The target is an exosome protein from Pyrobaculum, or possibly one domain of it: MSCPVSLLYARAYIHATEDPDRVIRALKNIVTSRFTVRSARGHYGNLINIIEAKLEDCEALEALKSILARLDDVEFLLMVSGVEGSRLYAKFDKQQAYRGILKISHGDDVIYLEVRMRSLVVKDARNFLSTLREALKR

The starting binder is a nanobody: QLQLVESGGGLVQAGGSMRLSCAASGTINFYVMGWHRQAPGKQRELVAKIVVDVDYVDDSVKGRFTISRDNTKNTVYLQMNSLKVEDTAVYYCAAGDVNDNDSQYWGQGTQVTVSS

A model of the two together, with the target as the first chain:
């Protein structure tokens, strides 16, 4: 038996101008997971930290359900506009996430989310997400 | 249980420099490590934090204090330059596990006294 979701990936950048604990809290407000932190060079060669979570299979599905349950109708519609084939790409406003509020953002100061659904099982990702969310509203 | 021990504090003249060390009893690789300070009669305040390779320094000491770490020695440093009398405080090393929001480990503190 396989879950219809194969992967949920979340990440946030931690810049030198930011308190790392605030960024970590923002990410933890979106997903419950073990996190890893690494460094990388940004666009201008400056060092940044990247905090990441990867969840697989049924754990990824449960994390997705948790996120879907917290979205109002407007934010849900905004999130599903990021579906491409069997993948969902979404960005959440980092400052609102720190406050525990899930708000879709198109800016740069965001928490990035990617969800991969199994195309053999999920033929219509938007309908799958909508059906899954409606089941959670009870 | 991560244990933290500060050292390097003492008496220094204004304008001088001092380096604090914080030795950890285990690996610090994925902790947010930090320095805080508490002056008499004041609340404890953040001085600096570091996670992996990126530091964050409070505005009150920016340009004068630098946080760094040596993962092979499980040690964090606070280099304090251009010290002022108002930097006088007990300095505490702190560690927060990225994966445990509610736990933070603290050292016993080391006194820094800046005389004019």
């Amino acid at each position: 038996m396989s879950c219809p979701v194969s992967l949920l990936y979340a990440r946030a950048y931690i810049h030198a101008t930011e308190d790392p604990d605030r960024v970590i809290r923002a990410l933890k407000n979106i997903v419950t997971s073990r996190f890893t932190v690494r460094s990388a060079r940004g666009h201008y060669g400056n060092l940044i930290n990247i905090i990441e979570a990867k969840l697989e299979d049924c754990e990824a599905l449960e994390a997705l359900k948790s996120i879907l349950a917290r979205l109002d109708d407007v934010e849900f519609l905004l999130m599903v506009s990021g579906v491409e084939g069997s993948r969902l790409y979404a960005k959440f406003d980092k400052q609102q996430a720190y406050r525990g509020i899930l708000k879709i953002s198109h800016g740069d100061d965001v928490i990035y989310l990617e969800v991969r659904m199994r195309s053999l099982v999920v033929k219509d990702a938007r309908n799958f997400l909508s059906t899954l969310r409606e089941a959670l509203k009870r | 249980q991560l244990q933290l021990v500060e050292s390097g504090g003492g008496l220094v003249q204004a304008g001088g420099s001092m380096r604090l060390s914080c030795a950890a009893s285990g690996t610090i690789n994925f902790y947010v490590m930090g320095w805080h300070r508490q002056a008499p009669g004041k609340q404890r305040e953040l001085v600096a934090k570091i996670v992996v390779d990126v530091d964050y320094v409070d505005d009150s000491v920016k340009g004068r204090f630098t946080i760094s770490r040596d993962n092979t020695k499980n040690t964090v440093y606070l280099q304090m330059n251009s010290l002022k009398v108002e930097d006088t405080a007990v300095y505490y090393c702190a560690a927060g596990d990225v994966n445990d929001n509610d736990s933070q480990y603290w050292g016993q503190g080391t006194q820094v006294t800046v005389s004019s």

Both chains are numbered sequentially, without an antibody scheme. The target site combines an acidic stretch around Pro20 (Glu18, Asp19, Asp21), a helix bearing Ile24 and Lys28, and strands presenting Val37, Leu47 and Asn49. The nanobody meets it mainly through its CDR2 and CDR3 loops. All structures and binding changes here are computed, and none has been checked by experiment. Each mutant is compared with the parent, the best design so far.

What happens on mutating the binder's lysine 49 to arginine, in CDR2? Predicted affinity falls sharply. Lys49 rests against target Pro20 and forms salt bridges with Asp19 and Asp21. Arginine keeps the charge, but the mutant cannot be placed reliably, so the cause is unclear.

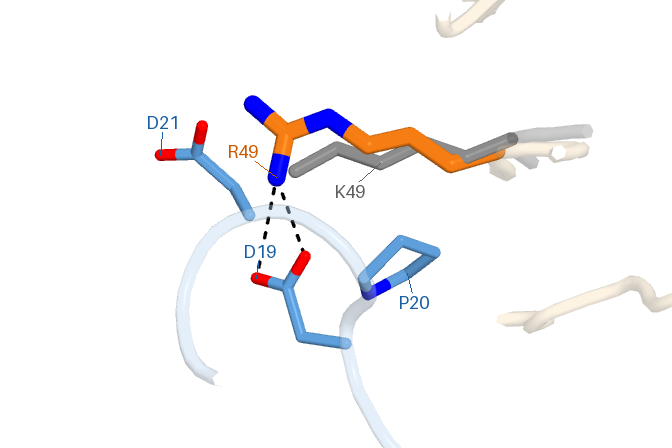
Lysine 49 to arginine near target Asp19, Pro20 and Asp21, with the old side chain gray, the new one orange and target residues blue. In every panel, a dashed line is a polar contact in that particular model; the discussion ignores those that don't recur across predictions.

How does aspartate 97 to alanine fare, in CDR3? It comes out behind in the prediction. Asp97 only grazes target Lys28, yet the mutant has no dependable pose. Its charge may help, or it may shape the loop.

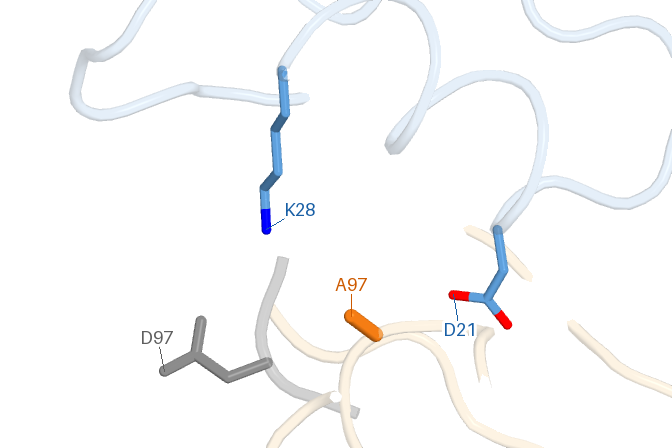
Aspartate 97 to alanine, laid onto the parent's pose, with target Asp21 and Lys28.

What about phenylalanine 30 to asparagine, in CDR1? The calculation favors it, and this mutant becomes the parent. Phe30 brushes target Val37, and Asn30 brushes both Phe35 and Val37. Such faint contacts do not explain the gain.

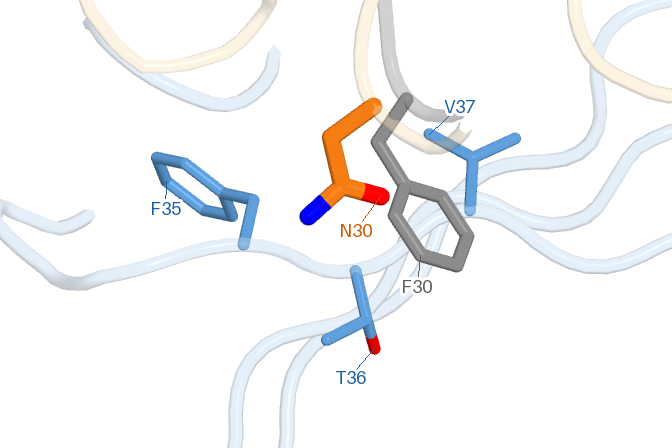
Phenylalanine 30 to asparagine beside target Phe35, Thr36 and Val37.

What follows from valine 54 to threonine with tyrosine 56 to aspartate, both in CDR2? The modelled interface deteriorates badly. Val54 nestles against target Ala16, Leu47, Ile48 and Asn49, while the binder's Tyr56 covers target Thr17 through Pro20. The mutant's placement is uncertain. A hydroxyl in a largely nonpolar patch and an acid beside acids could both cost it.

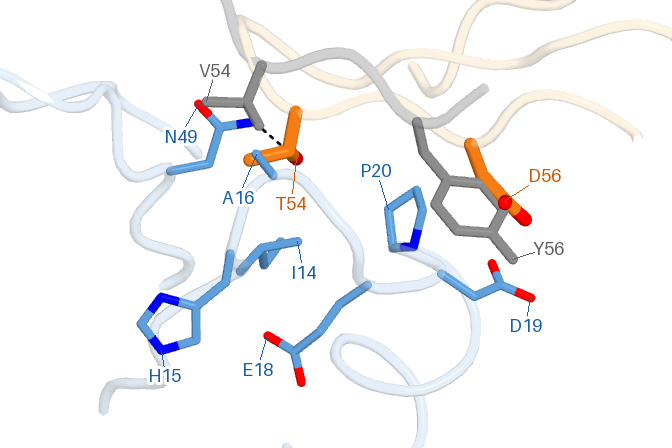
Valine 54 to threonine and tyrosine 56 to aspartate near target Ala16, Glu18 and Asp19.

And if tyrosine 56 to aspartate accompanies valine 52 to glutamine? This pair is strongly disfavored by the calculation. Val52 lies against target Val37 in the parent, but no convincing complex emerges for the mutant. The binder's Asp56 is again a suspect, although it is never tested alone.

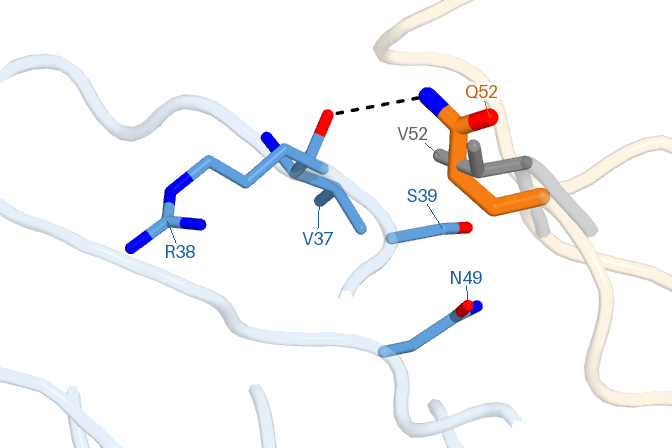
Valine 52 to glutamine beside target Val37, Arg38 and Ser39.

What does valine 54 to tyrosine do by itself? It is expected to reduce affinity greatly. No reliable pose remains, which suggests that the space between target Ala16 and Leu47 is too small for an aromatic ring.

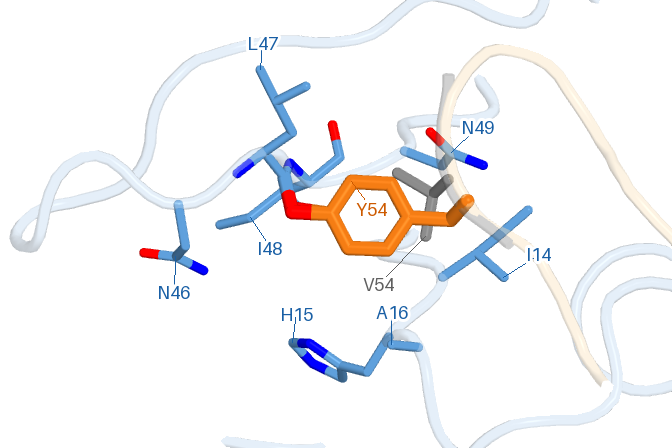
Valine 54 to tyrosine among target Ala16, Leu47, Ile48 and Asn49.

How does valine 54 to tyrosine fare alongside tyrosine 56 to isoleucine? It comes out far behind in the prediction, again without a trustworthy pose. A smaller side chain at 56 apparently makes no room for the ring at 54, and it gives up the ring covering the target's acidic loop.

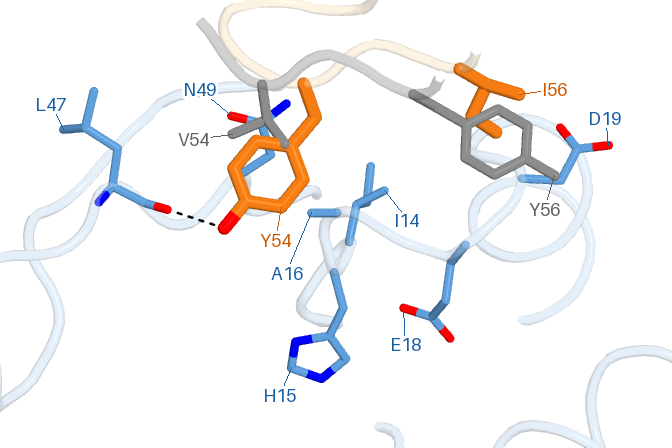
Valine 54 to tyrosine and tyrosine 56 to isoleucine near target Ala16, Glu18 and Leu47.

What comes of valine 52 to isoleucine with asparagine 101 to glutamine, in CDR3? Predicted affinity rises, and both are carried forward. Ile52 keeps target Val37 and reaches Arg38. Where Asn101 hydrogen-bonds to target Lys28, Gln101 bonds to target Asp21 and touches Ile24. Each side chain gains a carbon, and either one's added reach could be responsible.

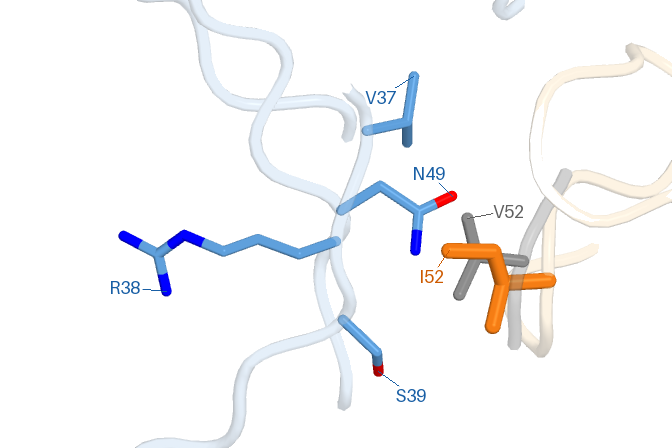
Valine 52 to isoleucine beside target Val37, Arg38 and Ser39.

What about aspartate 53 to glutamate with glycine 96 to arginine? Predicted affinity falls steeply. Asp53 hydrogen-bonds to target Ser39 and touches Leu47, while the binder's Gly96 makes no lasting contact. Arginine might distort CDR3, or glutamate might fit poorly in CDR2, but the mutant's pose is too uncertain to tell.

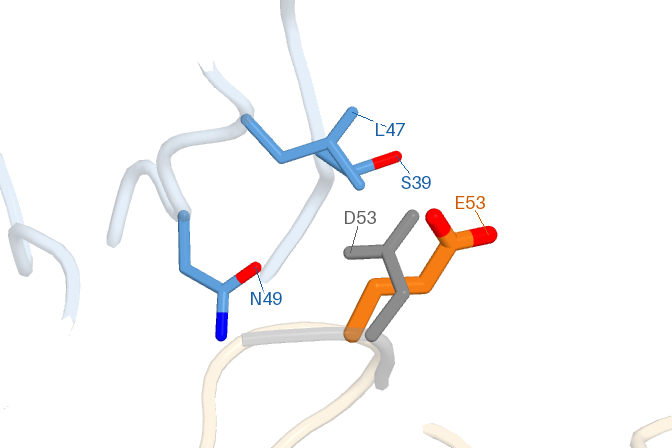
Aspartate 53 to glutamate near target Ser39, Leu47 and Asn49.

How does CDR2 respond to valine 51 to leucine with isoleucine 52 to leucine? The modelled interface improves, and both join the parent. Position 51 shifts its packing from target Pro20 and Asn49 to Val37, with a backbone hydrogen bond to Asn49. Leu52 keeps target Val37 and Arg38 and adds Asn49. The pair may fit these strands more closely.

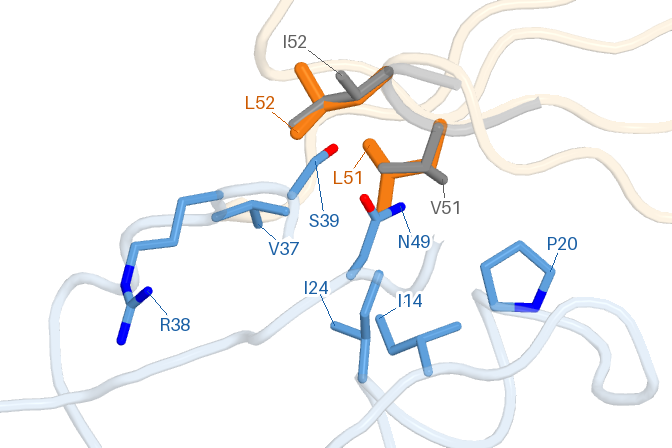
Valine 51 to leucine and isoleucine 52 to leucine near target Pro20, Val37, Arg38 and Asn49.

What is the effect of asparagine 99 to tryptophan with aspartate 102 to glutamate? The calculation strongly disfavors this CDR3 pair. Trp99 still touches target Arg34 but lacks asparagine's hydrogen bond to the Phe35 backbone. Position 102 loses a glancing contact with target Arg25, and the binder's Val98 loses its backbone bond to target Lys28. The missing bonds are a plausible cause.

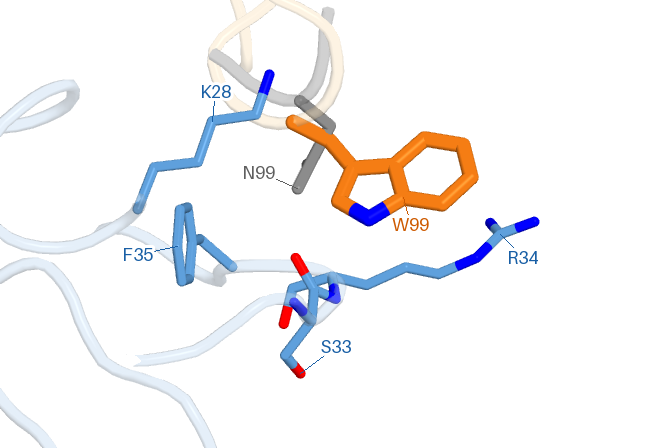
Asparagine 99 to tryptophan beside target Lys28, Arg34 and Phe35.

What does leucine 51 to serine do? It comes out far behind in the prediction. Ser51 touches target Pro20 and hydrogen-bonds to Asn49 but leaves Val37. The binder's Leu52 and Asp53 also gain hydrogen bonds, which apparently cannot repay the loss of a nonpolar side chain.

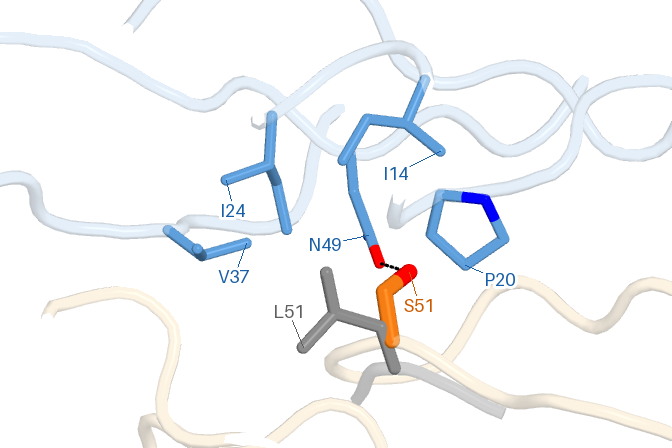
Leucine 51 to serine among target Pro20, Val37 and Asn49.

How does valine 32 to lysine fare, in CDR1? It is expected to reduce affinity greatly. Val32 sits against target Pro20 and Asp21, and lysine makes a salt bridge with Asp21. However, the binder's Lys49 loses its packing against target Asp19 and Pro20, and the binder's Leu51 loses its backbone bond. The second lysine may crowd the first.

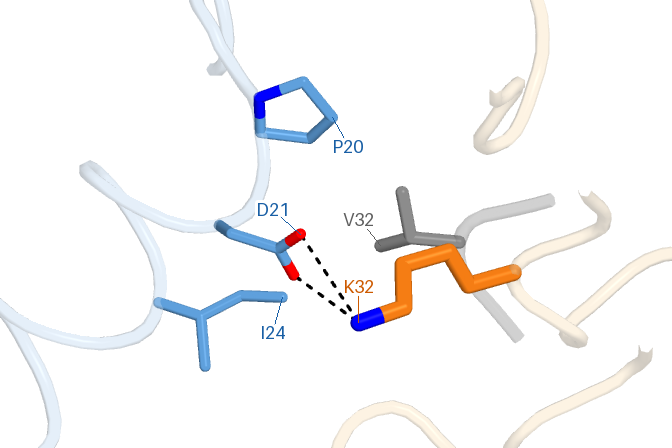
Valine 32 to lysine near target Pro20, Asp21 and Ile24.

What about glutamine 101 to leucine with serine 103 to tyrosine? The modelled interface deteriorates severely. In this parent, Gln101 bonds to the backbone of target Asp21 and lies along Ile24, Arg25 and Lys28, of which leucine keeps only Lys28. Tyr103 adds a hydrogen bond to target Asp21 where serine has no stable contact, seemingly too little compensation.

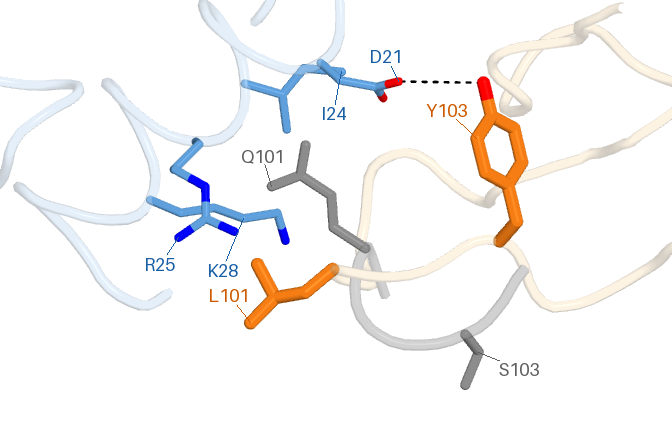
Glutamine 101 to leucine and serine 103 to tyrosine beside target Asp21, Ile24, Arg25 and Lys28.

What follows from valine 54 to isoleucine with tyrosine 56 to phenylalanine? Predicted affinity falls. Ile54 keeps valine's partners, while Phe56 retains target Glu18 through Pro20 but loses Thr17. Either the added bulk or the missing hydroxyl could account for the result.

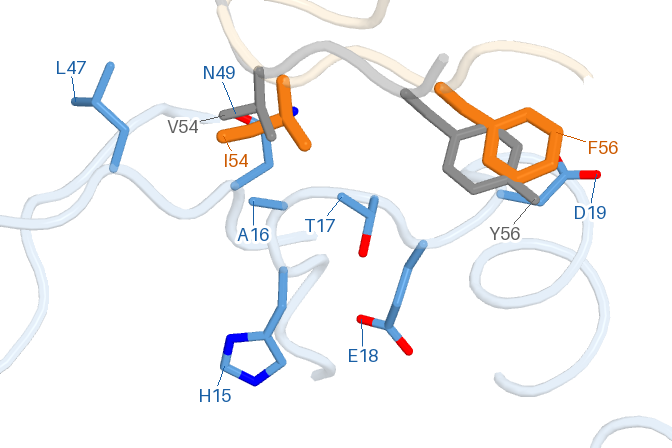
Valine 54 to isoleucine and tyrosine 56 to phenylalanine near target Ala16, Thr17, Glu18 and Leu47.

How does lysine 49 to arginine fare in the present parent? It is disfavored by the calculation. Arg49 keeps the salt bridges to target Asp19 and Asp21 and now presses against Asp21, which loses contact with the binder's Val32. Shape seems to matter here as well as charge.

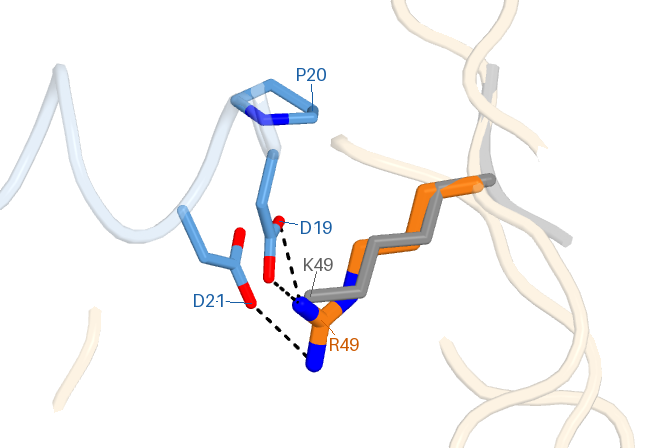
Lysine 49 to arginine beside target Asp19, Pro20 and Asp21.

What happens with leucine 51 to arginine? Predicted affinity falls sharply. Leu51 rests on target Val37, whereas the mutant cannot be positioned with confidence. Like serine, arginine is probably too polar for this spot.

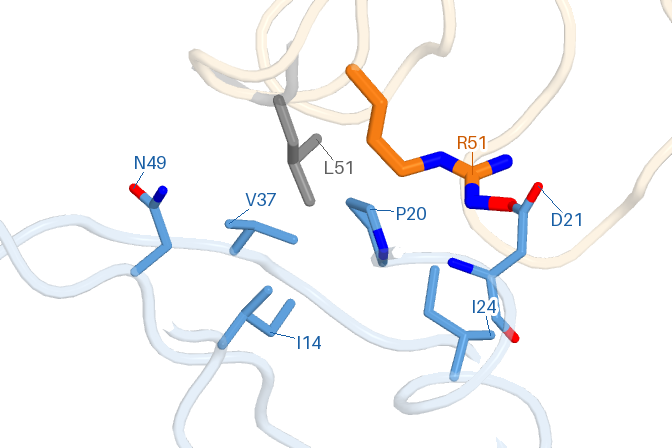
Leucine 51 to arginine among target Pro20, Ile24, Val37 and Asn49.

What comes of tyrosine 56 to asparagine with glutamine 101 to leucine? The pair comes out behind in the prediction. Asn56 only skims the loop that tyrosine covers, and Leu101 touches target Asp21 and Ile24 without glutamine's hydrogen bond. Both losses may contribute.

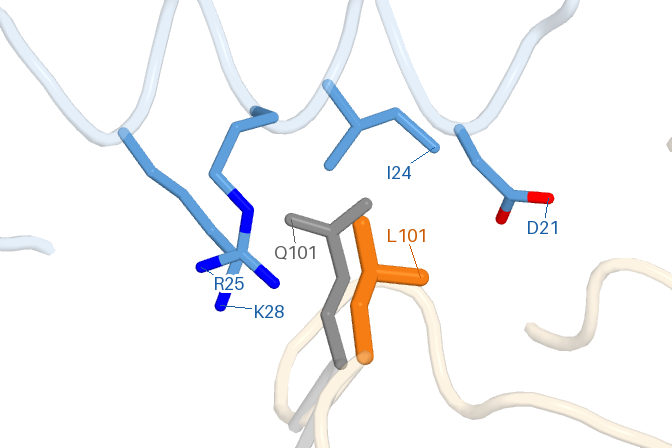
Glutamine 101 to leucine near target Asp21, Ile24, Arg25 and Lys28.

The best design overall carries Asn30, Leu51, Leu52 and Gln101, and comes out far ahead of the start in the prediction: QLQLVESGGGLVQAGGSMRLSCAASGTINNYVMGWHRQAPGKQRELVAKILLDVDYVDDSVKGRFTISRDNTKNTVYLQMNSLKVEDTAVYYCAAGDVNDQDSQYWGQGTQVTVSS

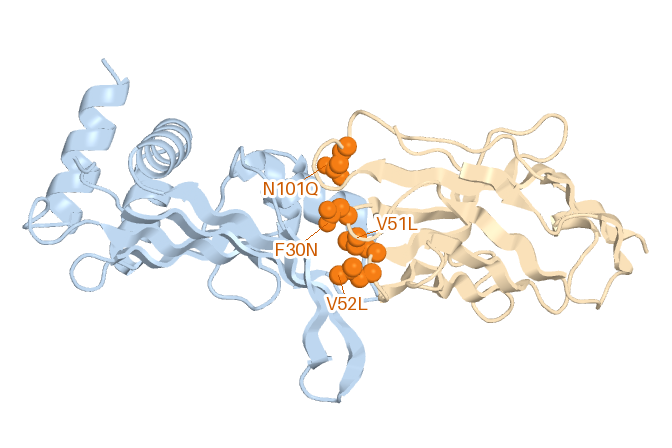
The whole final complex, with the target pale blue, the binder pale orange and side chains that differ from the start as orange spheres.

Against this target, the predictions favor a CDR2 with leucines at 51 and 52 over target Val37, a compact valine at 54 beside target Leu47, and tyrosine at 56 along the acidic loop. They favor lysine at 49 to pair with target Asp19 and Asp21, with a small nonpolar neighbor at 32. In CDR3, the preferred design has Val98, Asn99 and Gln101 combining packing with hydrogen bonds that involve backbone atoms. At the binder's rim, Asn30 and Asp97 are preferred despite their faint contacts.

The calculation argues against polar side chains at 51, an aromatic ring at 54, arginine at 49 and lysine at 32, and against every tested pair that replaces Tyr56, Asn99 or Gln101. A new salt bridge or hydrogen bond is not expected to pay off here when it displaces existing packing.